Interviewer: The target is a universal stress protein from Halomonas: MFNQILIPIDLAHQKHLARLRESARLLVGGGGSITLLYVDSKTVHKEALMTQLGESQFAEHEREAQAQLQRLSSSLQLENVTMNVVIREGTAHDQILEHADEIGADAILMMASRPGLADYFIGSTAERVVRHAGCSVFVIR

The starting design is a 72-residue minibinder: SRRWRSGGITVAEIPGFRPRSRSRGVALLIPVESDDEPPREPLFVLHRDGKVTPEFLALLRRVYAAILAADR

Modelled complex:
């Protein structure tokens, strides 16, 4: 059982949410915390996006991302668990590792990227997190 | 060891994996009950700074069973 779980979320590919929910439910201890983290890599090109979409549409993009993450947080319906949502900007594996250290996560629970051409491939983000994490890492498909 | 079995759980090394030098970890793959085929829905676990206890293995079995049941 873990006390501080970080769960990176890919809002563009929200597959197997039931698997994620059940895994989180079993891994988190009573009185523990879960942080859902979305890393928005599109903000690496923020100026180009604002030129193409305009500032009001860019702000709506950000609000939509936050609303989706909040809705996911609410859908987990875990008893005796503190839920947090966090949005970061930048490279996914860097932000995942940095935030895990910041909150003192004792586990990272993440989905493998796309179902691969290779049966045991867990995705480049997951592999980089596993290589550098200071805590336990669970990767589900 | 590349593989070992305990109640349907297989422990394997991941090629090219090197944890940070200050920590130990155990890489686990949780197969289906058969050695004849790769696990269809593997659970990969790096368990840092902890022992692989019977209680930890029981937790992993529950997680794996829950993952499979969630597909229904």
């Amino acid at each position: 059982m873990f006390n501080q779980i970080l769960i990176p979320i890919d809002l563009a590919h929200q597959k197997h949410l039931a698997r994620l929910r059940e895994s989180a439910r079993l891994l988190v201890g009573g009185g523990g915390s879960i942080t859902l983290l979305y890393v928005d890599s599109k903000t690496v090109h923020k100026e180009a996006l604002m030129t193409q979409l305009g500032e009001s549409q860019f702000a709506e993009h950000e609000r939509e991302a936050q609303a989706q993450l909040q809705r996911l947080s609410s859908s987990l319906q875990l008893e005796n668990v503190t839920m947090n949502v966090v949005i970061r900007e930048g490279t996914a594996h860097d932000q995942i590792l940095e935030h895990a250290d910041e909150i003192g996560a004792d586990a990272i629970l993440m989905m493998a990227s796309r179902p691969g051409l290779a049966d045991y491939f867990i995705g480049s983000t997951a592999e980089r997190v596993v290589r550098h994490a200071g805590c336990s890492v669970f990767v589900i498909r | 060891s590349r593989r070992w079995r305990s109640g349907g759980i297989t422990v394997a090394e991941i090629p090219g994996f090197r944890p940070r030098s200050r920590s130990r970890g155990v890489a686990l793959l949780i197969p289906v009950e058969s050695d004849d085929e790769p696990p269809r829905e593997p659970l990969f676990v790096l368990h840092r700074d902890g022992k692989v206890t019977p209680e930890f293995l029981a937790l992993l079995r529950r997680v794996y069973a829950a993952i499979l049941a969630a597909d229904r």

Where do they meet?

Designer: Binder strand residues Phe44 and Leu46 pair with the backbone of target Val139 and Val137. The binder's helix lies against target Arg19, Ser23, Leu26 and Leu27, and a loop reaches target Arg131 and His132. All structures and outcomes here are computed, with each change judged from a predicted interface rather than measured.

Interviewer: Each round alters the template, the best binder so far. What comes of leucine 43 to phenylalanine with phenylalanine 44 to glutamate?

Designer: The pair is predicted to destabilize the complex severely, leaving no reliable pose. Leu43 only grazes the target, but Phe44 rests on target Val130 and Val139, where a charge probably fits badly.

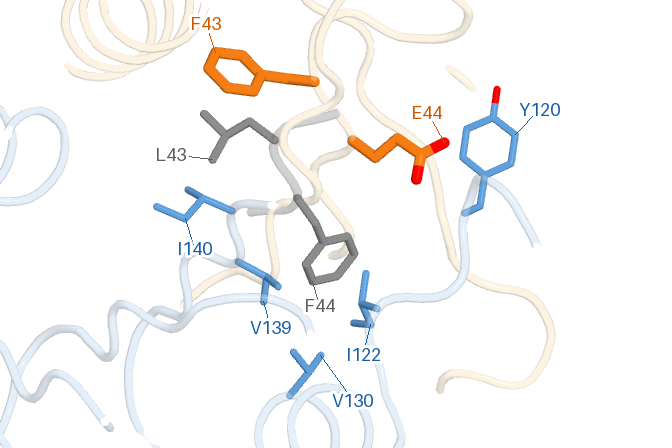
Phenylalanine 44 to glutamate and leucine 43 to phenylalanine, overlaid on the template's pose, with old side chains gray, new ones orange and target residues, including Val130 and Val139, blue. Here and below, any dashes link polar atoms that lie close in one sampled model; only those that persist from model to model count as bonds in the text.

Interviewer: And glycine 16 to aspartate with histidine 47 to tyrosine?

Designer: The modelled interface improves greatly, making this the template. Position 47 trades a hydrogen bond to target Ser136 for packing against target Phe2, a plausible aromatic match. Position 16 loses its backbone bond to target Arg131, while binder Arg20 switches its bond from target His132 to Arg131. Either replacement could be responsible.

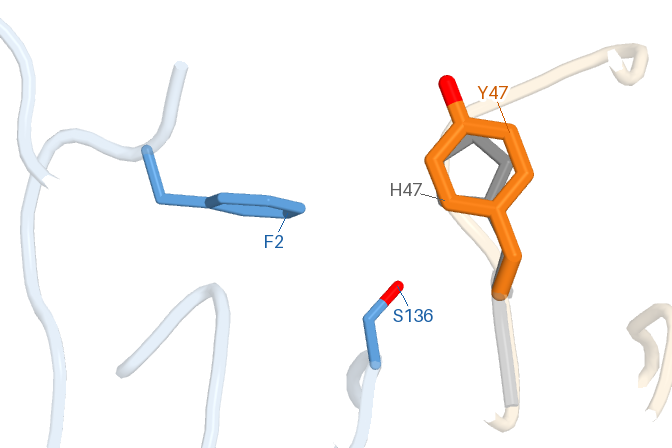
Histidine 47 to tyrosine, with target Phe2 and Ser136.

Interviewer: Glycine 7 to aspartate and proline 42 to leucine?

Designer: They are expected to hurt. Both loop positions have little or no target contact, before or after. Elsewhere, binder Phe17 leaves target Val130 and binder Arg20 leaves target Arg131 and His132, which may explain the decline.

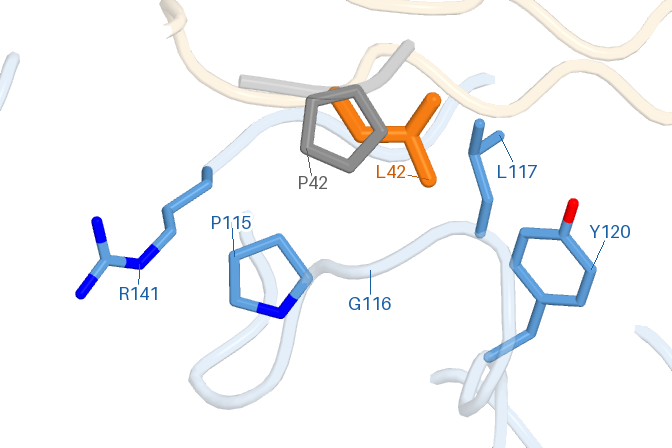
Proline 42 to leucine, with target Pro115, Tyr120 and Arg141.

Interviewer: What about serine 23 to isoleucine and valine 63 to tyrosine?

Designer: That variant is predicted to bind far more weakly, with no dependable placement. Val63 nestles against target Ser23, Leu26 and Leu27, where tyrosine may be too bulky. Isoleucine also lacks the hydroxyl that binder Ser23 offers to target Ala133's backbone.

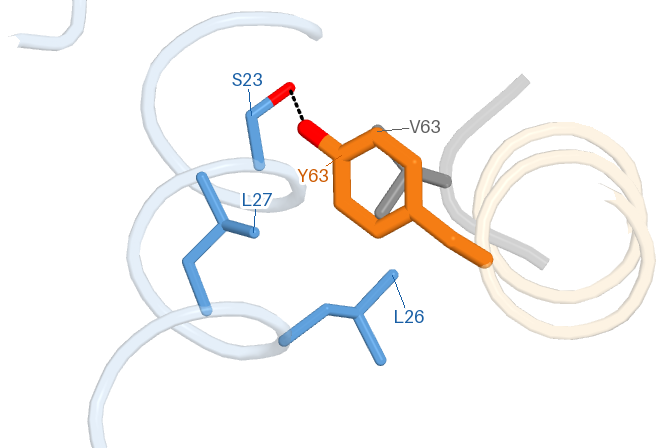
Valine 63 to tyrosine, with target Ser23, Leu26 and Leu27.

Interviewer: Arginine 3 to valine and leucine 46 to proline?

Designer: The modelled interface deteriorates drastically, and the pose becomes uncertain. Arg3 has no lasting target contact, whereas Leu46 touches target Val130 and pairs with Val137. Proline lacks the amide hydrogen used in strand pairing, making it the likelier cause.

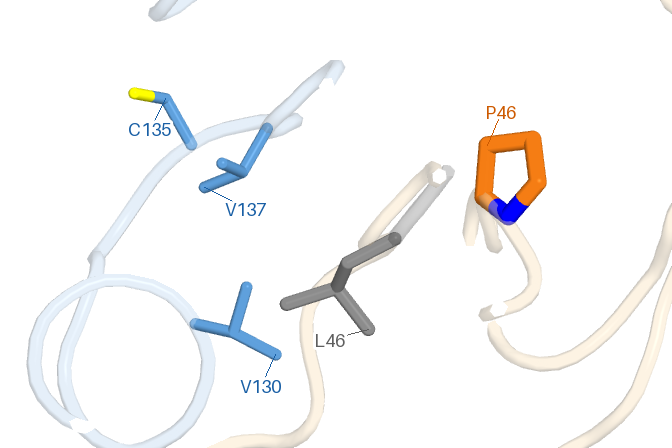
Leucine 46 to proline, with target Val130, Cys135 and Val137.

Interviewer: How does aspartate 35 to proline fare with proline 42 to leucine?

Designer: It is expected to reduce affinity. Loop position 35 stays off the target, and Leu42 actually gains a backbone bond to target Arg141, so the contacts don't explain this.

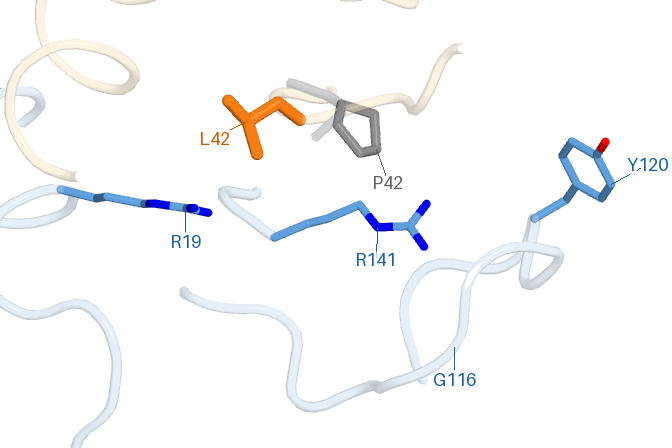
Proline 42 to leucine, with target Arg19, Tyr120 and Arg141.

Interviewer: Glutamate 41 to tyrosine and aspartate 49 to glutamate?

Designer: These are predicted to destabilize the complex. Position 41 gives up a salt bridge with target Arg19 to lean on target Asp119, and position 49 exchanges a hydrogen bond to target Ser136 for contact with Phe2. The new packing probably doesn't repay those polar losses.

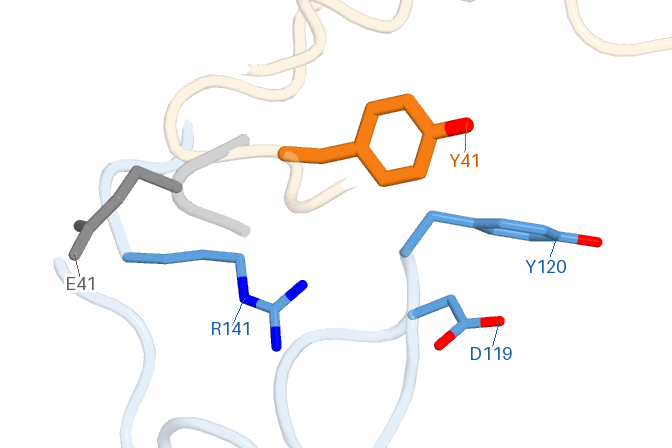
Glutamate 41 to tyrosine, the old binder overlaid on the new pose, with target Asp119, Tyr120 and Arg141.

Interviewer: Suppose proline 42 to leucine accompanies leucine 46 to proline.

Designer: Much weaker binding is predicted. The binder shifts, Leu42 only skims the target, and Pro46 loses the pairing with target Val137. Both it and binder Phe44 leave target Val130, again suggesting that proline disrupts this strand.

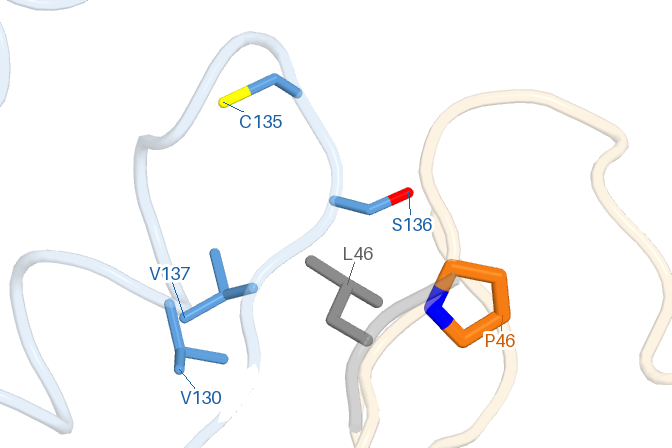
Leucine 46 to proline, with target Val130, Ser136 and Val137.

Interviewer: Proline 31 to histidine and valine 32 to alanine?

Designer: They are expected to enhance affinity, and the template now carries both. Neither position holds a steady target contact, before or after, and binder Leu60 loses its packing on target Phe138, so contacts offer no explanation. Removing a proline from this neighbouring binder strand might help the fold.

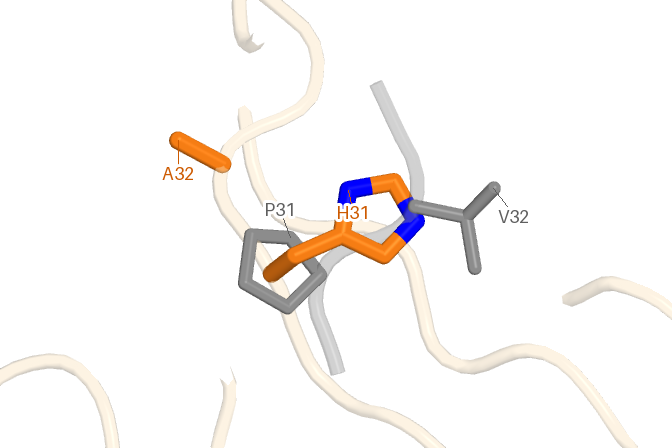
Proline 31 to histidine and valine 32 to alanine, with no target residue near enough to draw.

Interviewer: Arginine 40 to histidine and phenylalanine 44 to alanine?

Designer: The pair is expected to hurt badly, and no trustworthy pose emerges. In the template, Arg40's backbone bonds to target Arg141, and Phe44 covers target Leu117, Val130 and Val139. Alanine is probably too small for that hydrophobic patch.

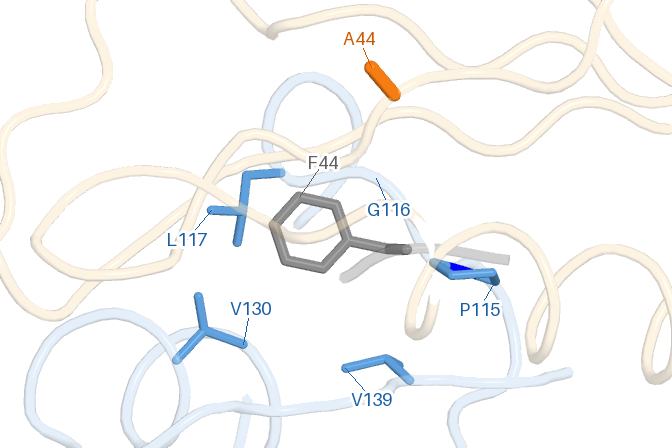
Phenylalanine 44 to alanine, overlaid on the template's pose, with target Leu117, Val130 and Val139.

Interviewer: What happens with phenylalanine 44 to glutamate and aspartate 49 to serine?

Designer: The modelled interface deteriorates sharply. The binder moves, Glu44 keeps neither the packing nor the strand pairing, and Ser49 loses the bond to target Ser136. Together with the alanine variant, this suggests position 44 needs both size and hydrophobicity.

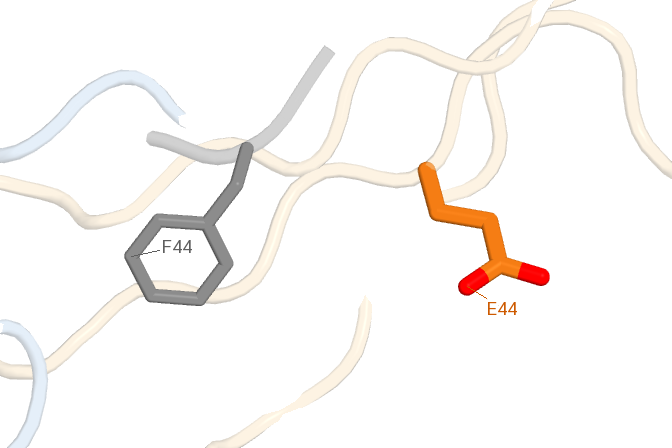
Phenylalanine 44 to glutamate, the old binder overlaid on the new pose, with no target residue within drawing range.

Interviewer: Leucine 43 to tyrosine and tyrosine 47 to glutamate?

Designer: Strong destabilization is predicted, with no credible pose. Glutamate removes the ring lying against target Phe2. Leu43 only brushes target Val139 and Ile140, but may support the binder's own fold.

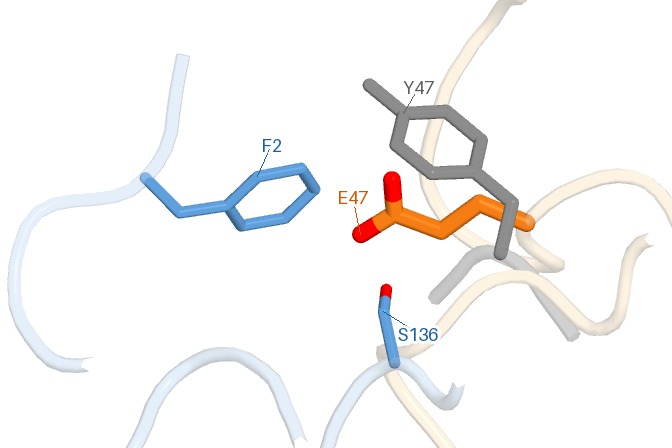
Tyrosine 47 to glutamate, overlaid on the template's pose, with target Phe2 and Ser136.

Interviewer: Valine 45 to threonine and leucine 60 to isoleucine?

Designer: These are expected to reduce affinity substantially. Strand position 45 stops packing on target Phe138 and makes a backbone bond to Val139, while Ile60, on the helix, gains contact with Phe138. Binder Arg40 also loses its bond to target Arg141. A hydroxyl may suit this greasy spot poorly, or isoleucine may strain the helix.

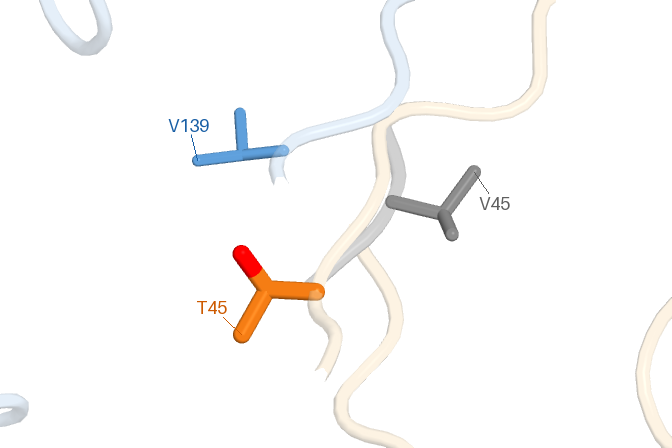
Valine 45 to threonine, the old binder overlaid on the new pose, with target Val139.

Interviewer: Arginine 18 to glutamine and arginine 48 to aspartate?

Designer: Predicted binding is essentially unchanged, so the template stays. Position 18 loses a glancing contact with target Arg131. Asp48 drops arginine's bonds to target Ala133 and Cys135 but keeps the backbone bond to Ser136, which may matter more. Binder Tyr47 also leaves target Phe2 as binder Leu59 reaches target Met1, so that aromatic contact may be replaceable.

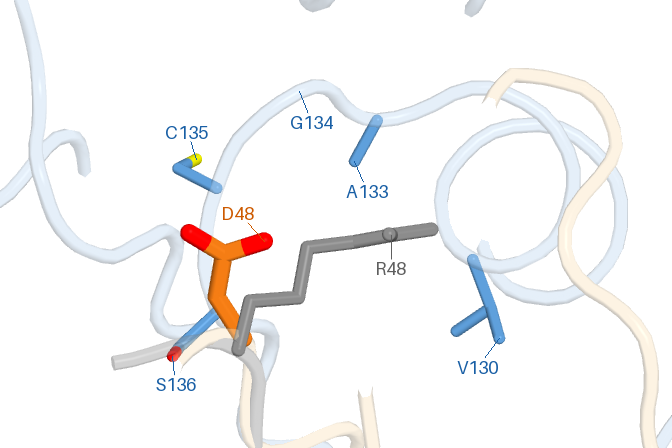
Arginine 48 to aspartate, with target Ala133, Cys135 and Ser136.

Interviewer: Arginine 40 to tyrosine and proline 42 to isoleucine?

Designer: The modelled interface is about as good as before, and neither is kept. Tyr40 exchanges the backbone bond to target Arg141 for packing on Arg114. Ile42 leaves target Pro115 for Phe121 and bonds to Arg141's backbone. Gains and losses seem to cancel.

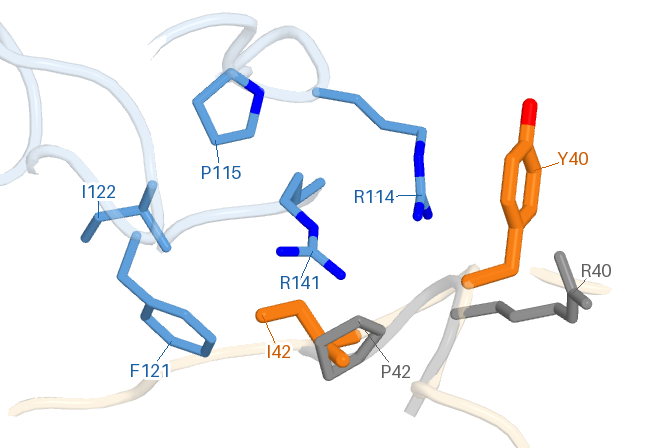
Proline 42 to isoleucine and arginine 40 to tyrosine, with target Arg114, Pro115, Phe121 and Arg141.

Interviewer: Leucine 43 to aspartate and arginine 62 to asparagine?

Designer: This variant is predicted to bind much more weakly, without a convincing pose. Arg62 lies against target Leu26, which the shorter asparagine may not reach. Aspartate is a poor strand former, and every replacement of Leu43 has fared badly, though never tested alone.

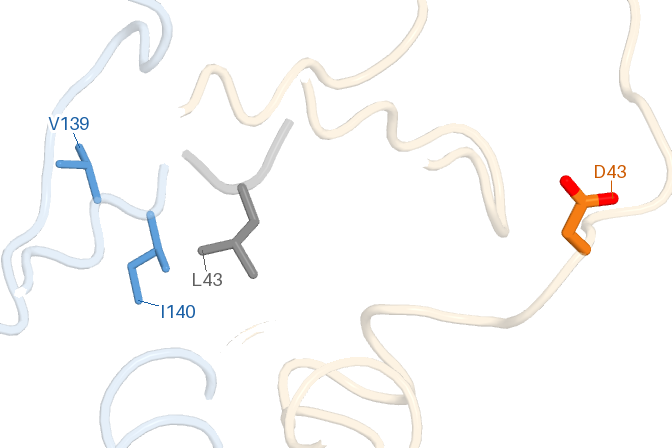
Leucine 43 to aspartate, overlaid on the template's pose, with target Val139 and Ile140.

Interviewer: Which design comes out best overall?

Designer: The one combining glycine 16 to aspartate, proline 31 to histidine, valine 32 to alanine and histidine 47 to tyrosine. It is predicted to bind far more tightly than the start, with a confidently modelled interface.

Its sequence is: SRRWRSGGITVAEIPDFRPRSRSRGVALLIHAESDDEPPREPLFVLYRDGKVTPEFLALLRRVYAAILAADR

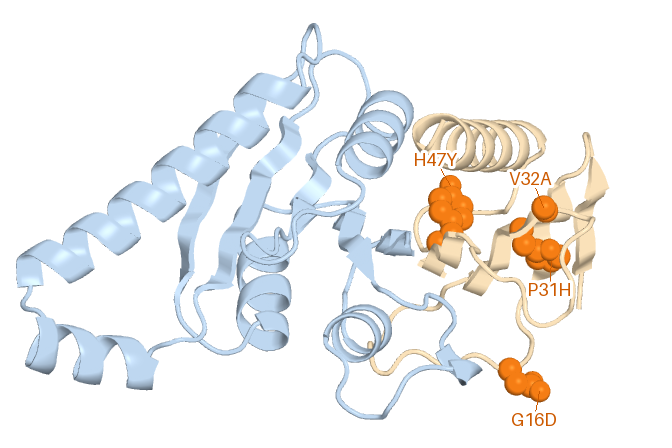
The final complex, target pale blue and binder pale orange, with side chains that differ from the start as orange spheres.

Interviewer: So what does this target want from a binder?

Designer: The predictions favor a binder strand paired with target Val137 and Val139, carrying a large hydrophobe at 44, valine at 45 against target Phe138, and leucine at 46 against target Val130. Leucine at 43 and tyrosine at 47 appear useful too.

On the binder's helix, they favor compact Val63 against target Leu26 and Leu27. Around the edges, the best model has binder Glu41 and Asp71 bridging to target Arg19, binder Asp49 bonding to target Ser136, and binder Phe17 and Arg20 holding target Arg131. Binder positions 18, 40 and 48 look more tolerant.

They disfavor a charged or tiny side chain at 44, proline at 46, and possibly threonine at 45, a bulky ring at 63 or leucine at 42. Because the replacements all come in pairs, each single-position preference remains an inference.